# Fitting a nanobody to the toxin RelE

A phenylalanine on a β-strand marks this site on the addiction module toxin RelE from Micrococcales. The site also takes in other strand residues, one side of a helix and the protein's C-terminal tail.

The target sequence: MKPLDFSPLADEKWAYIVEHDRKLAEAIDPVFDRIESGALPGQMFDNHARFTTVRVHGRDEICAVVWEVKDDHLYVVYVGRSPVS

The starting binder, a 125-residue nanobody: QVQLVESGGGSVQAGGSLRLSCAASGYFGSDYTVGWFRQAPGKEREGVAALIILLSSTYYADSVKGRFTVSLDNAKNTVYLQMNSLKPEDTALYYCAAVEAVVLDQLNPNLYDYWGQGTQVTVSA

Modelled complex:
Amino acid sequence: MKPLDFSPLADEKWAYIVEHDRKLAEAIDPVFDRIESGALPGQMFDNHARFTTVRVHGRDEICAVVWEVKDDHLYVVYVGRSPVS
Amino acid sequence: QVQLVESGGGSVQAGGSLRLSCAASGYFGSDYTVGWFRQAPGKEREGVAALIILLSSTYYADSVKGRFTVSLDNAKNTVYLQMNSLKPEDTALYYCAAVEAVVLDQLNPNLYDYWGQGTQVTVSA
Repeated sequence: MKPLDFSPLADEKWAYIVEHDRKLAEAIDPVFDRIESGALPGQMFDNHARFTTVRVHGRDEICAVVWEVKDDHLYVVYVGRSPVS
Repeated sequence: QVQLVESGGGSVQAGGSLRLSCAASGYFGSDYTVGWFRQAPGKEREGVAALIILLSSTYYADSVKGRFTVSLDNAKNTVYLQMNSLKPEDTALYYCAAVEAVVLDQLNPNLYDYWGQGTQVTVSA
């Protein structure tokens, strides 16, 4: 199991969410656990970065978590809104 | 918040090349997606190319794949569209657009918040 680490951008985005949107933070937090454990492989961008989408029940807004698989760790590079149509 | 200015449009014969520029007034943060869109007279605006800056990931409409290339120059805070092997059907008003998000449907104009005024590209037979 590779440790999960966060880019400076992802850290900043996550800290903002935790401070200002508790329901969204609660929806996203289990996603980090599932990524770290290997239970969530994600979908893949053409450049091999992986993503999954998250939404709070009852809200229309979609958020994404984007991560990269490194040799010795998993690297979350983005947590935030991801508009769809 | 961010202002976009396109340049580099003009007239060229079929088979020629042009490079469009999209200069941002501010800094393209790494969490931006930038897209190029075009609109010919009497047609709907369509996506041409896009760049997810954070991932250095590029996307192209099928009609331009292999001919057009999108790139970023961080030092100049400018996104380029290199257009090679131009065809008369590429004639359109070309727009640069941006959004502060990782976009999953990259060629959908409805997902972009900031738009330039456009630069005309005319390709003669």

Nothing here is measured: the structures are predicted, and every verdict on binding is inferred from them. Numbering runs sequentially along each chain and follows no antibody scheme.

At the start, the binder's CDR1 pairs D31 with target K13. In CDR2, L54 lies against target L9, V77 and Y78, and L55 against target F45 and V66. CDR3 reaches target F45, F51, Y78 and the stretch from R81 to S85. Each mutant is made from the current lead and compared with it, and every swap is in the binder.

## D31E, S57H and L111W

Together, D31E, S57H and L111W make a far poorer predicted binder. E31 keeps the salt bridge to target K13, but its packing shifts from target K13 and Y78 to L9. H57 gains target F45 and D46, while W111 lets go of target S85. The blame cannot be divided among the swaps.

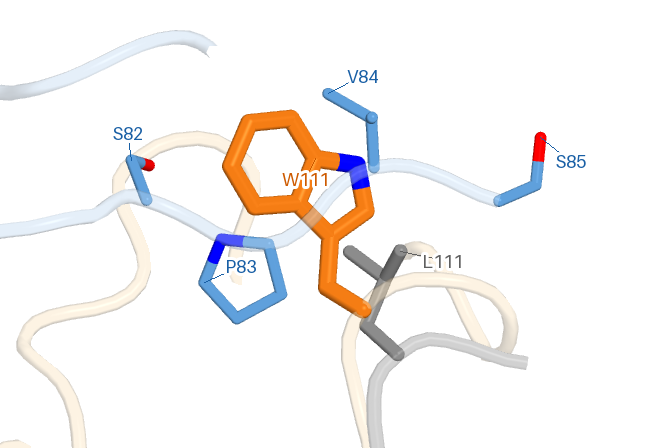
L111W beside target P83, V84 and S85, with the old side chain gray, the new one orange and the target's residues blue. Dashes in these pictures mark polar contacts in a single prediction; a bond that most other predictions lack is treated as absent in the text.

## T58S

T58S is expected to leave affinity about where it is. Threonine and serine both only graze target D46, so the lost methyl group probably does little at the interface. The starting design remains the current lead.

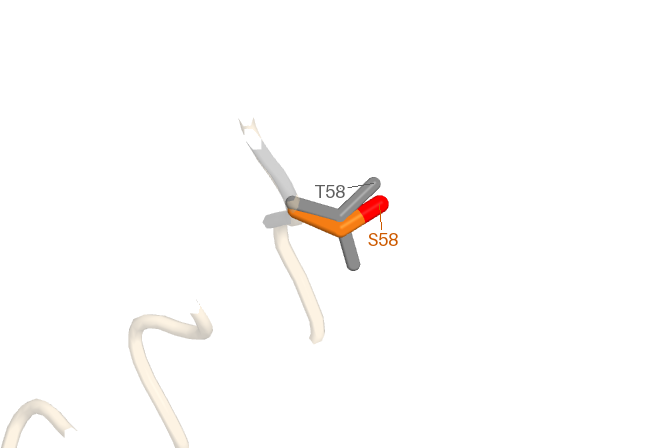
T58S, with no target residue near enough to be drawn.

## L55F, V99L and D113G

Combining L55F, V99L and D113G is expected to reduce affinity sharply. F55 adds target V77 but loses the backbone hydrogen bond to target N47. L99 reaches target P83, and glycine at 113 gives up the salt bridge to target R81. Either polar loss could outweigh the added packing.

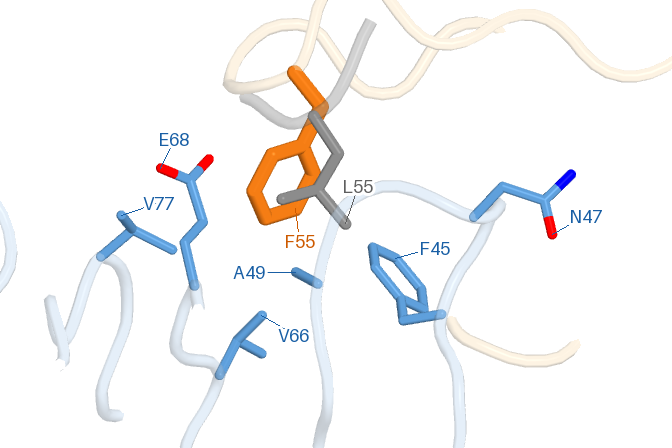
L55F among target F45, N47, V66 and V77.

## L104Q

The L104Q mutant is a comparable predicted binder and is not kept. Leucine rests on target F45 and F51. Glutamine leaves F45, keeps F51 and engages the target's tail, touching V84 and hydrogen-bonding to S82 and, backbone to backbone, P83. These bonds may offset the lost hydrophobic contact.

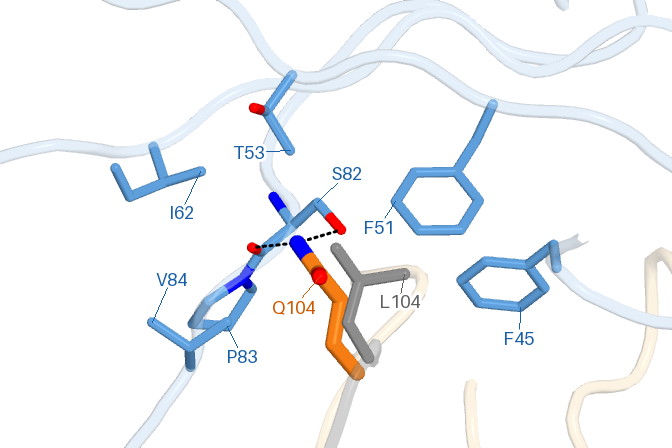
L104Q with target F45, F51, S82, P83 and V84.

## A101F, V103I and L111A

With A101F, V103I and L111A, the nanobody is a poorer predicted binder. F101 meets target Y78 in place of R81 and P83, and position 103 stays marginal. A111 only brushes target P83, where leucine covers P83 through S85. A looser hold on the tail is a plausible cause, though no swap is isolated.

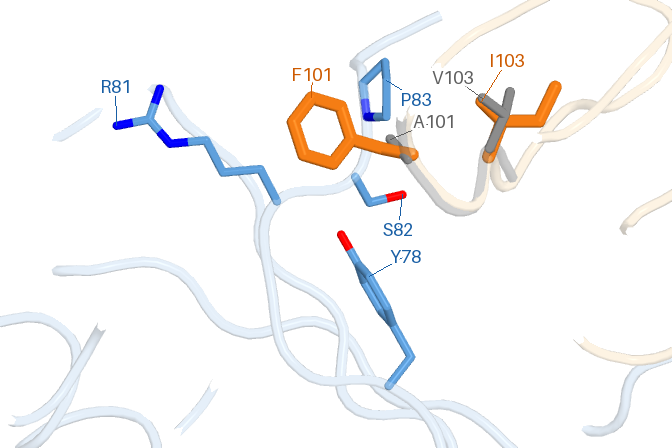
A101F and V103I near target Y78, R81, S82 and P83.

## Y59V

Y59V makes little difference to predicted affinity, and the current lead stands. The tyrosine only skims target F45 and D46, and valine has no lasting contact, which suggests that this position lies at the rim of the interface.

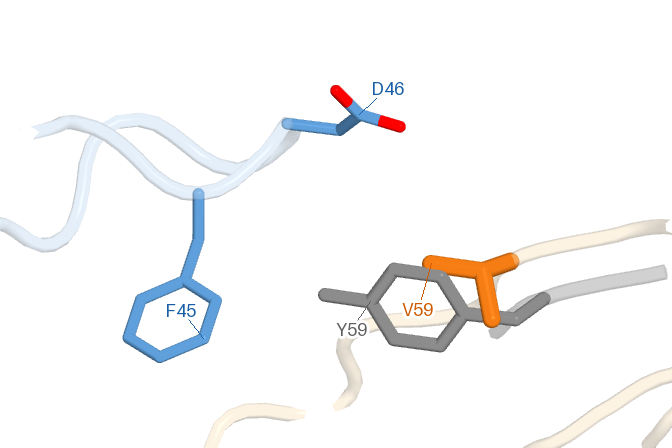
Y59V alongside target F45 and D46.

## V102S

V102S gives a far poorer predicted binder. Valine sits against target Y78 while its backbone bonds to target S82. The serine mutant has no reliably modelled complex, so its contacts cannot be read. A small polar side chain is probably a poor substitute for hydrocarbon beside the aromatic ring.

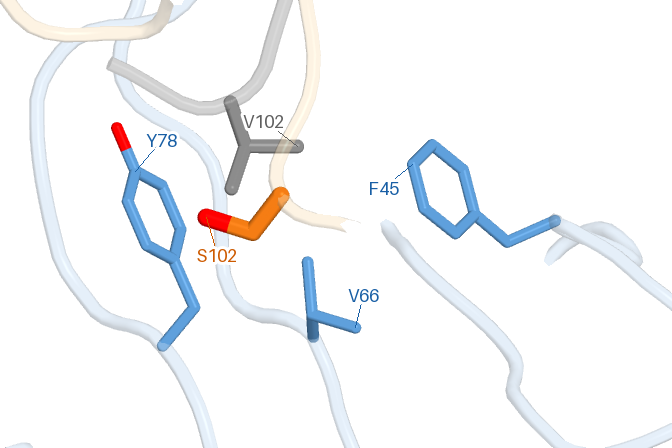
V102S with target F45, V66 and Y78.

## D105Y

D105Y is expected to enhance affinity, and this mutant becomes the current lead. Aspartate has no stable partner, whereas tyrosine leans on target V84. Replacing an unpaired charge with a ring that covers hydrophobic surface likely explains the gain, even though binder A101 slips off target P83.

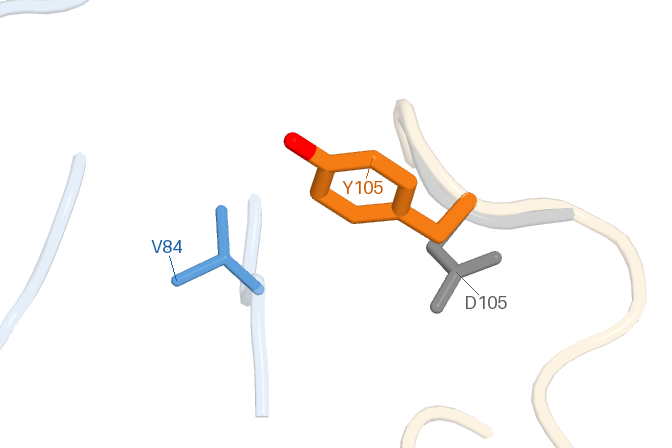
D105Y next to target V84.

## L55F

As a single swap, L55F is expected to reduce affinity greatly. The ring keeps target F45 and V66 and adds V77, but the backbone bond to target N47 again disappears. Gains elsewhere, including a hydrogen bond from binder S57 to target D46, do not compensate. The larger side chain may push the CDR2 backbone out of place.

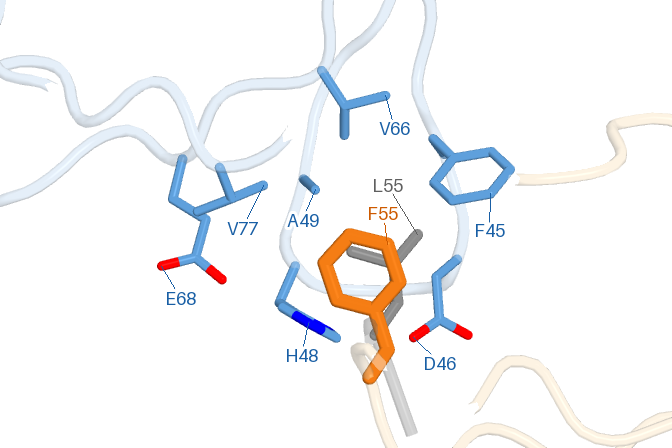
L55F surrounded by target F45, D46, V66 and V77.

## L54Q

The L54Q mutant is a much poorer predicted binder. Leucine nestles among target L9, V77 and Y78. Glutamine retains only the L9 packing, although it hydrogen-bonds to the V77 backbone, and neighboring binder L55 loses its bond to target N47. This patch appears to need hydrophobic cover more than a polar partner.

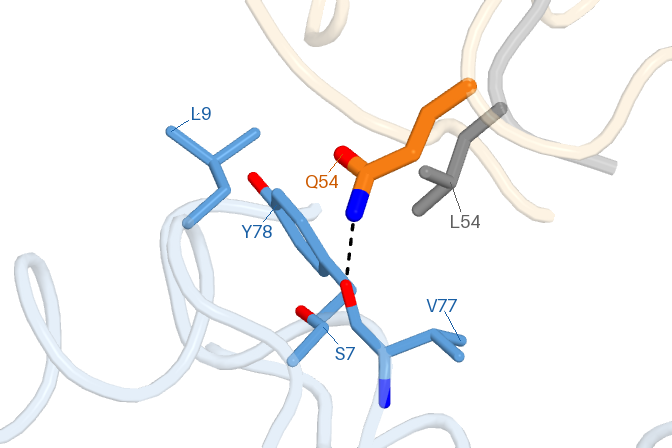
L54Q facing target S7, L9, V77 and Y78.

## G29S, L104I and N108H

G29S, L104I and N108H together yield a better predicted binder, and all three pass into the current lead. S29 stays off the target, I104 keeps target F45 and F51, and H108 both touches and hydrogen-bonds to target S85, where asparagine only grazed V84.

The rest of CDR3 adjusts. V102 gains a backbone-to-backbone bond with target R81, A101 regains target P83, and Q106 takes over target V84 from Y105, while D113 loses its salt bridge to target R81. The loop may fit better as a whole, but no single swap can claim the credit.

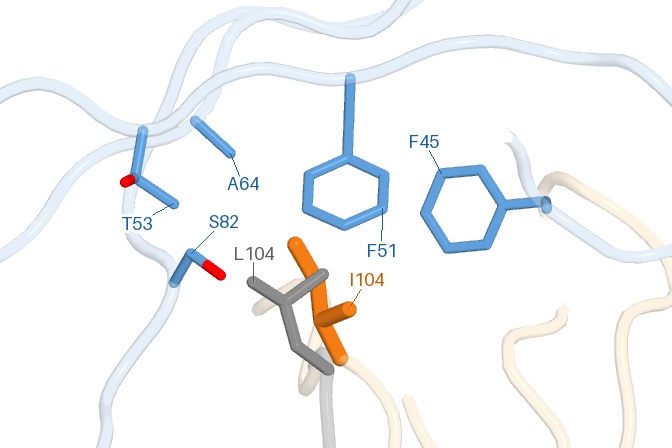
L104I among target F45, F51, A64 and S82.

## Y105L

A large drop in affinity is expected from Y105L. In the current lead, the tyrosine now lies against target F45 and hydrogen-bonds to the backbone of target D46. Leucine does neither and hardly reaches target V84. Binder V102, V103 and Q106 also lose contacts with target R81, P83 and V84, respectively, suggesting that the tyrosine helps position the loop.

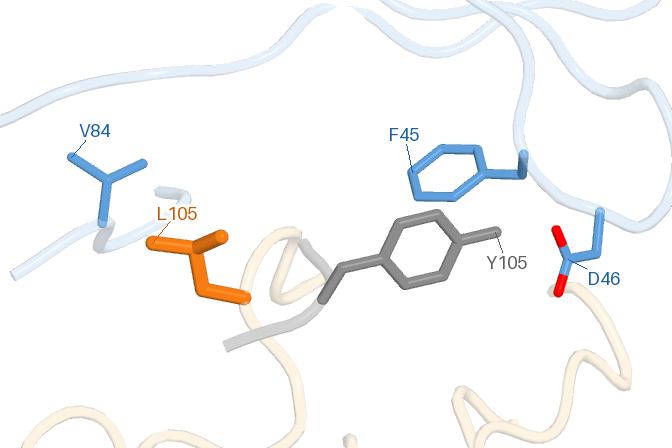
Y105L with target F45, D46 and V84.

## Y105W

Y105W produces a far poorer predicted binder. Tryptophan settles on target V84 instead of engaging F45 and D46. The same neighboring CDR3 contacts vanish as with leucine, although binder D113 recovers its salt bridge. Aromatic character alone seems insufficient, so tyrosine's shape and hydroxyl probably matter.

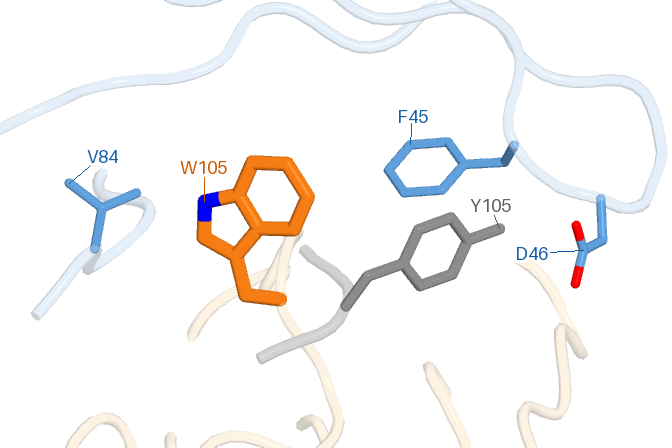
Y105W near target F45, D46 and V84.

## L54M, L55N and L111Y

The mutant carrying L54M, L55N and L111Y is a much poorer predicted binder. The three leucines cover the target's L9 patch, its F45 patch and its tail. Without them no dependable binding arrangement emerges, so the contacts cannot show which swap does the harm.

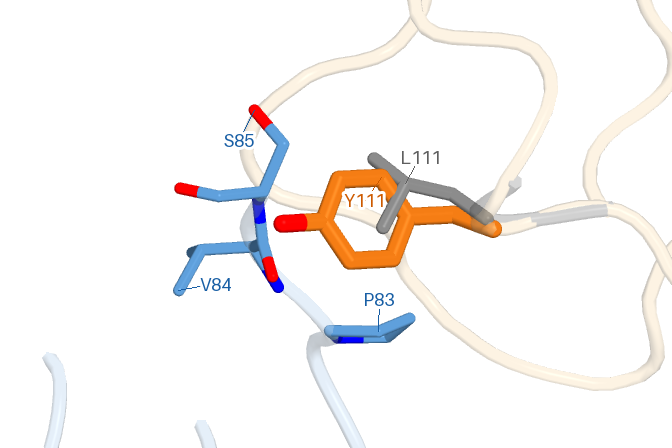
L111Y laid onto the earlier design's pose, beside target P83, V84 and S85.

## L55P

L55P is expected to reduce affinity severely. The mutant cannot be placed on the target with confidence, so the explanation rests on chemistry. Proline lacks leucine's reach toward target F45 and V66, and its ring restricts the backbone and removes the amide hydrogen, which may disrupt the bond to target N47.

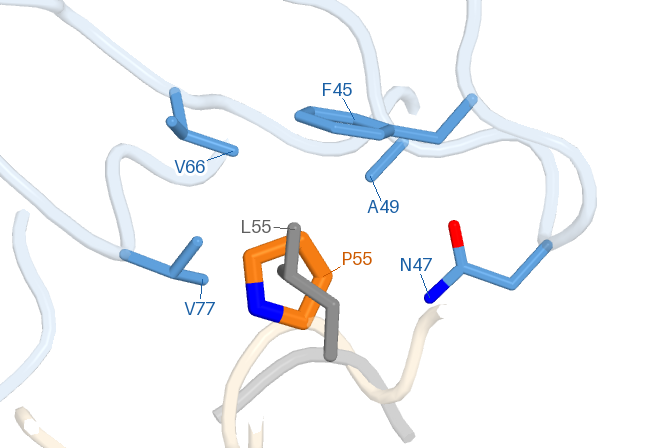
L55P laid onto the earlier design's pose, among target F45, N47, V66 and V77.

## V102T

With V102T, the nanobody is a far poorer predicted binder. Valine touches target Y78 and makes backbone bonds to target R81 and S82, while the threonine mutant has no trustworthy modelled position. Threonine nearly matches valine in shape, so this result and V102S together point to polarity as the likely problem.

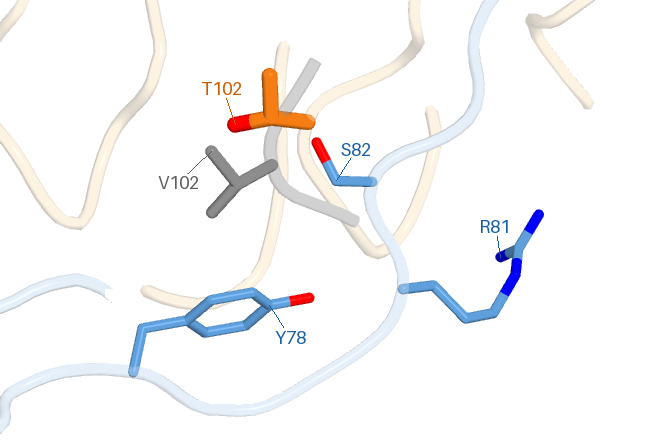
V102T laid onto the earlier design's pose, with target Y78, R81 and S82.

## I104Y

I104Y is expected to reduce affinity. Tyrosine keeps target F45 and F51, adds target Q43 and bonds to the backbone of target M44, but binder V102 loses its backbone bond to target R81. The bulky ring may win its extra contacts by displacing the loop.

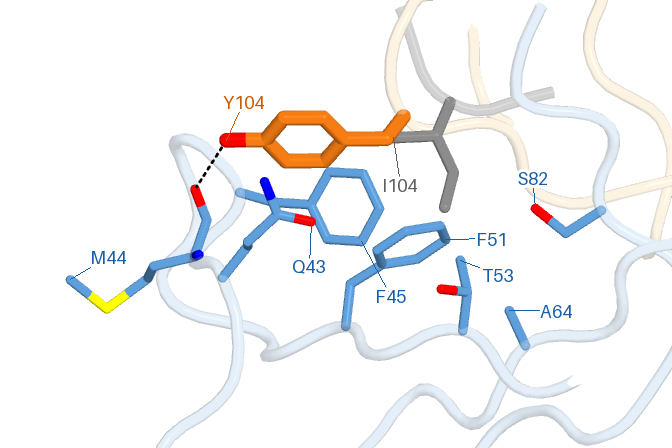
I104Y with target Q43, M44, F45 and F51.

## S57I

The S57I mutant is a better predicted binder and becomes the current lead. Serine scarcely meets target F45, whereas isoleucine rests against both F45 and N47, while binder I52 gives up its own contact with target F45. A branched hydrophobic side chain seems to fill this space better.

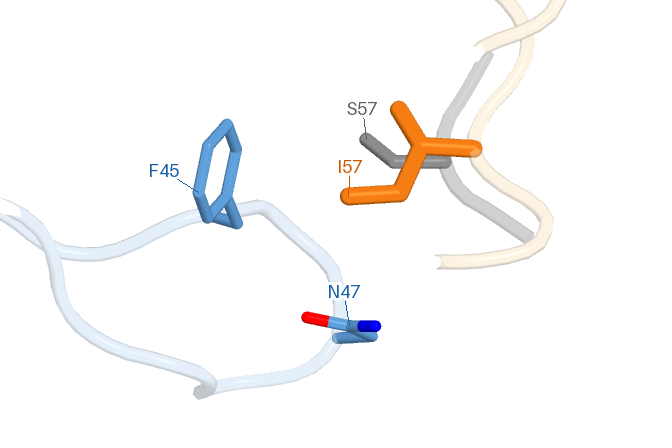
S57I beside target F45 and N47.

## The resulting design

The best design carries G29S, S57I, L104I, D105Y and N108H. It is a far better predicted binder than the start, and its interface is modelled with confidence.

Its sequence: QVQLVESGGGSVQAGGSLRLSCAASGYFSSDYTVGWFRQAPGKEREGVAALIILLSITYYADSVKGRFTVSLDNAKNTVYLQMNSLKPEDTALYYCAAVEAVVIYQLHPNLYDYWGQGTQVTVSA

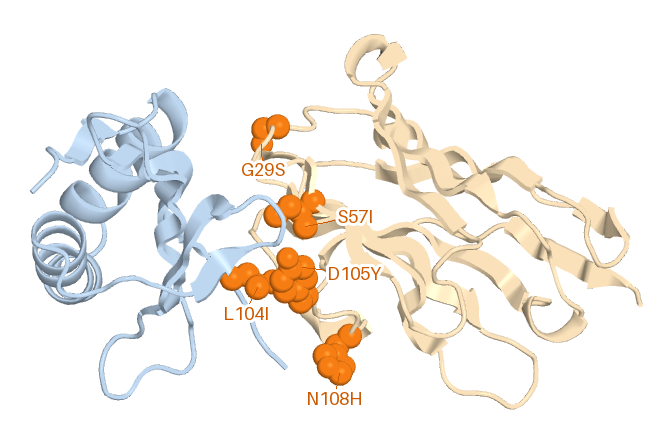
The whole final complex, with the target pale blue, the binder pale orange and the side chains that differ from the start as orange spheres.

## What RelE wants from a binder

The predictions favor a close hydrophobic fit around target F45, supplied by binder L55, I57, I104 and Y105. Position 55 does best with leucine and an intact backbone bond to target N47. At 105, tyrosine outperforms aspartate, leucine and tryptophan. Position 104 is more tolerant, accepting leucine, isoleucine or glutamine, though tyrosine fares worse.

Around target Y78, the models favor nonpolar side chains: leucine at binder position 54 and valine at 102. Along the target's tail, they favor a CDR3 that makes backbone bonds through V102, with Q106, H108 and L111 alongside. Every mutant lacking L111 fares worse, although each carries other swaps too. In the final model, binder D31 and E100 pair with target K13, and D113 with target R81, but no single swap tests these salt bridges.

For predicted affinity, the swaps to avoid are polar residues at binder positions 54 and 102, phenylalanine or proline at 55, and larger side chains that gain contact at the expense of backbone hydrogen bonds.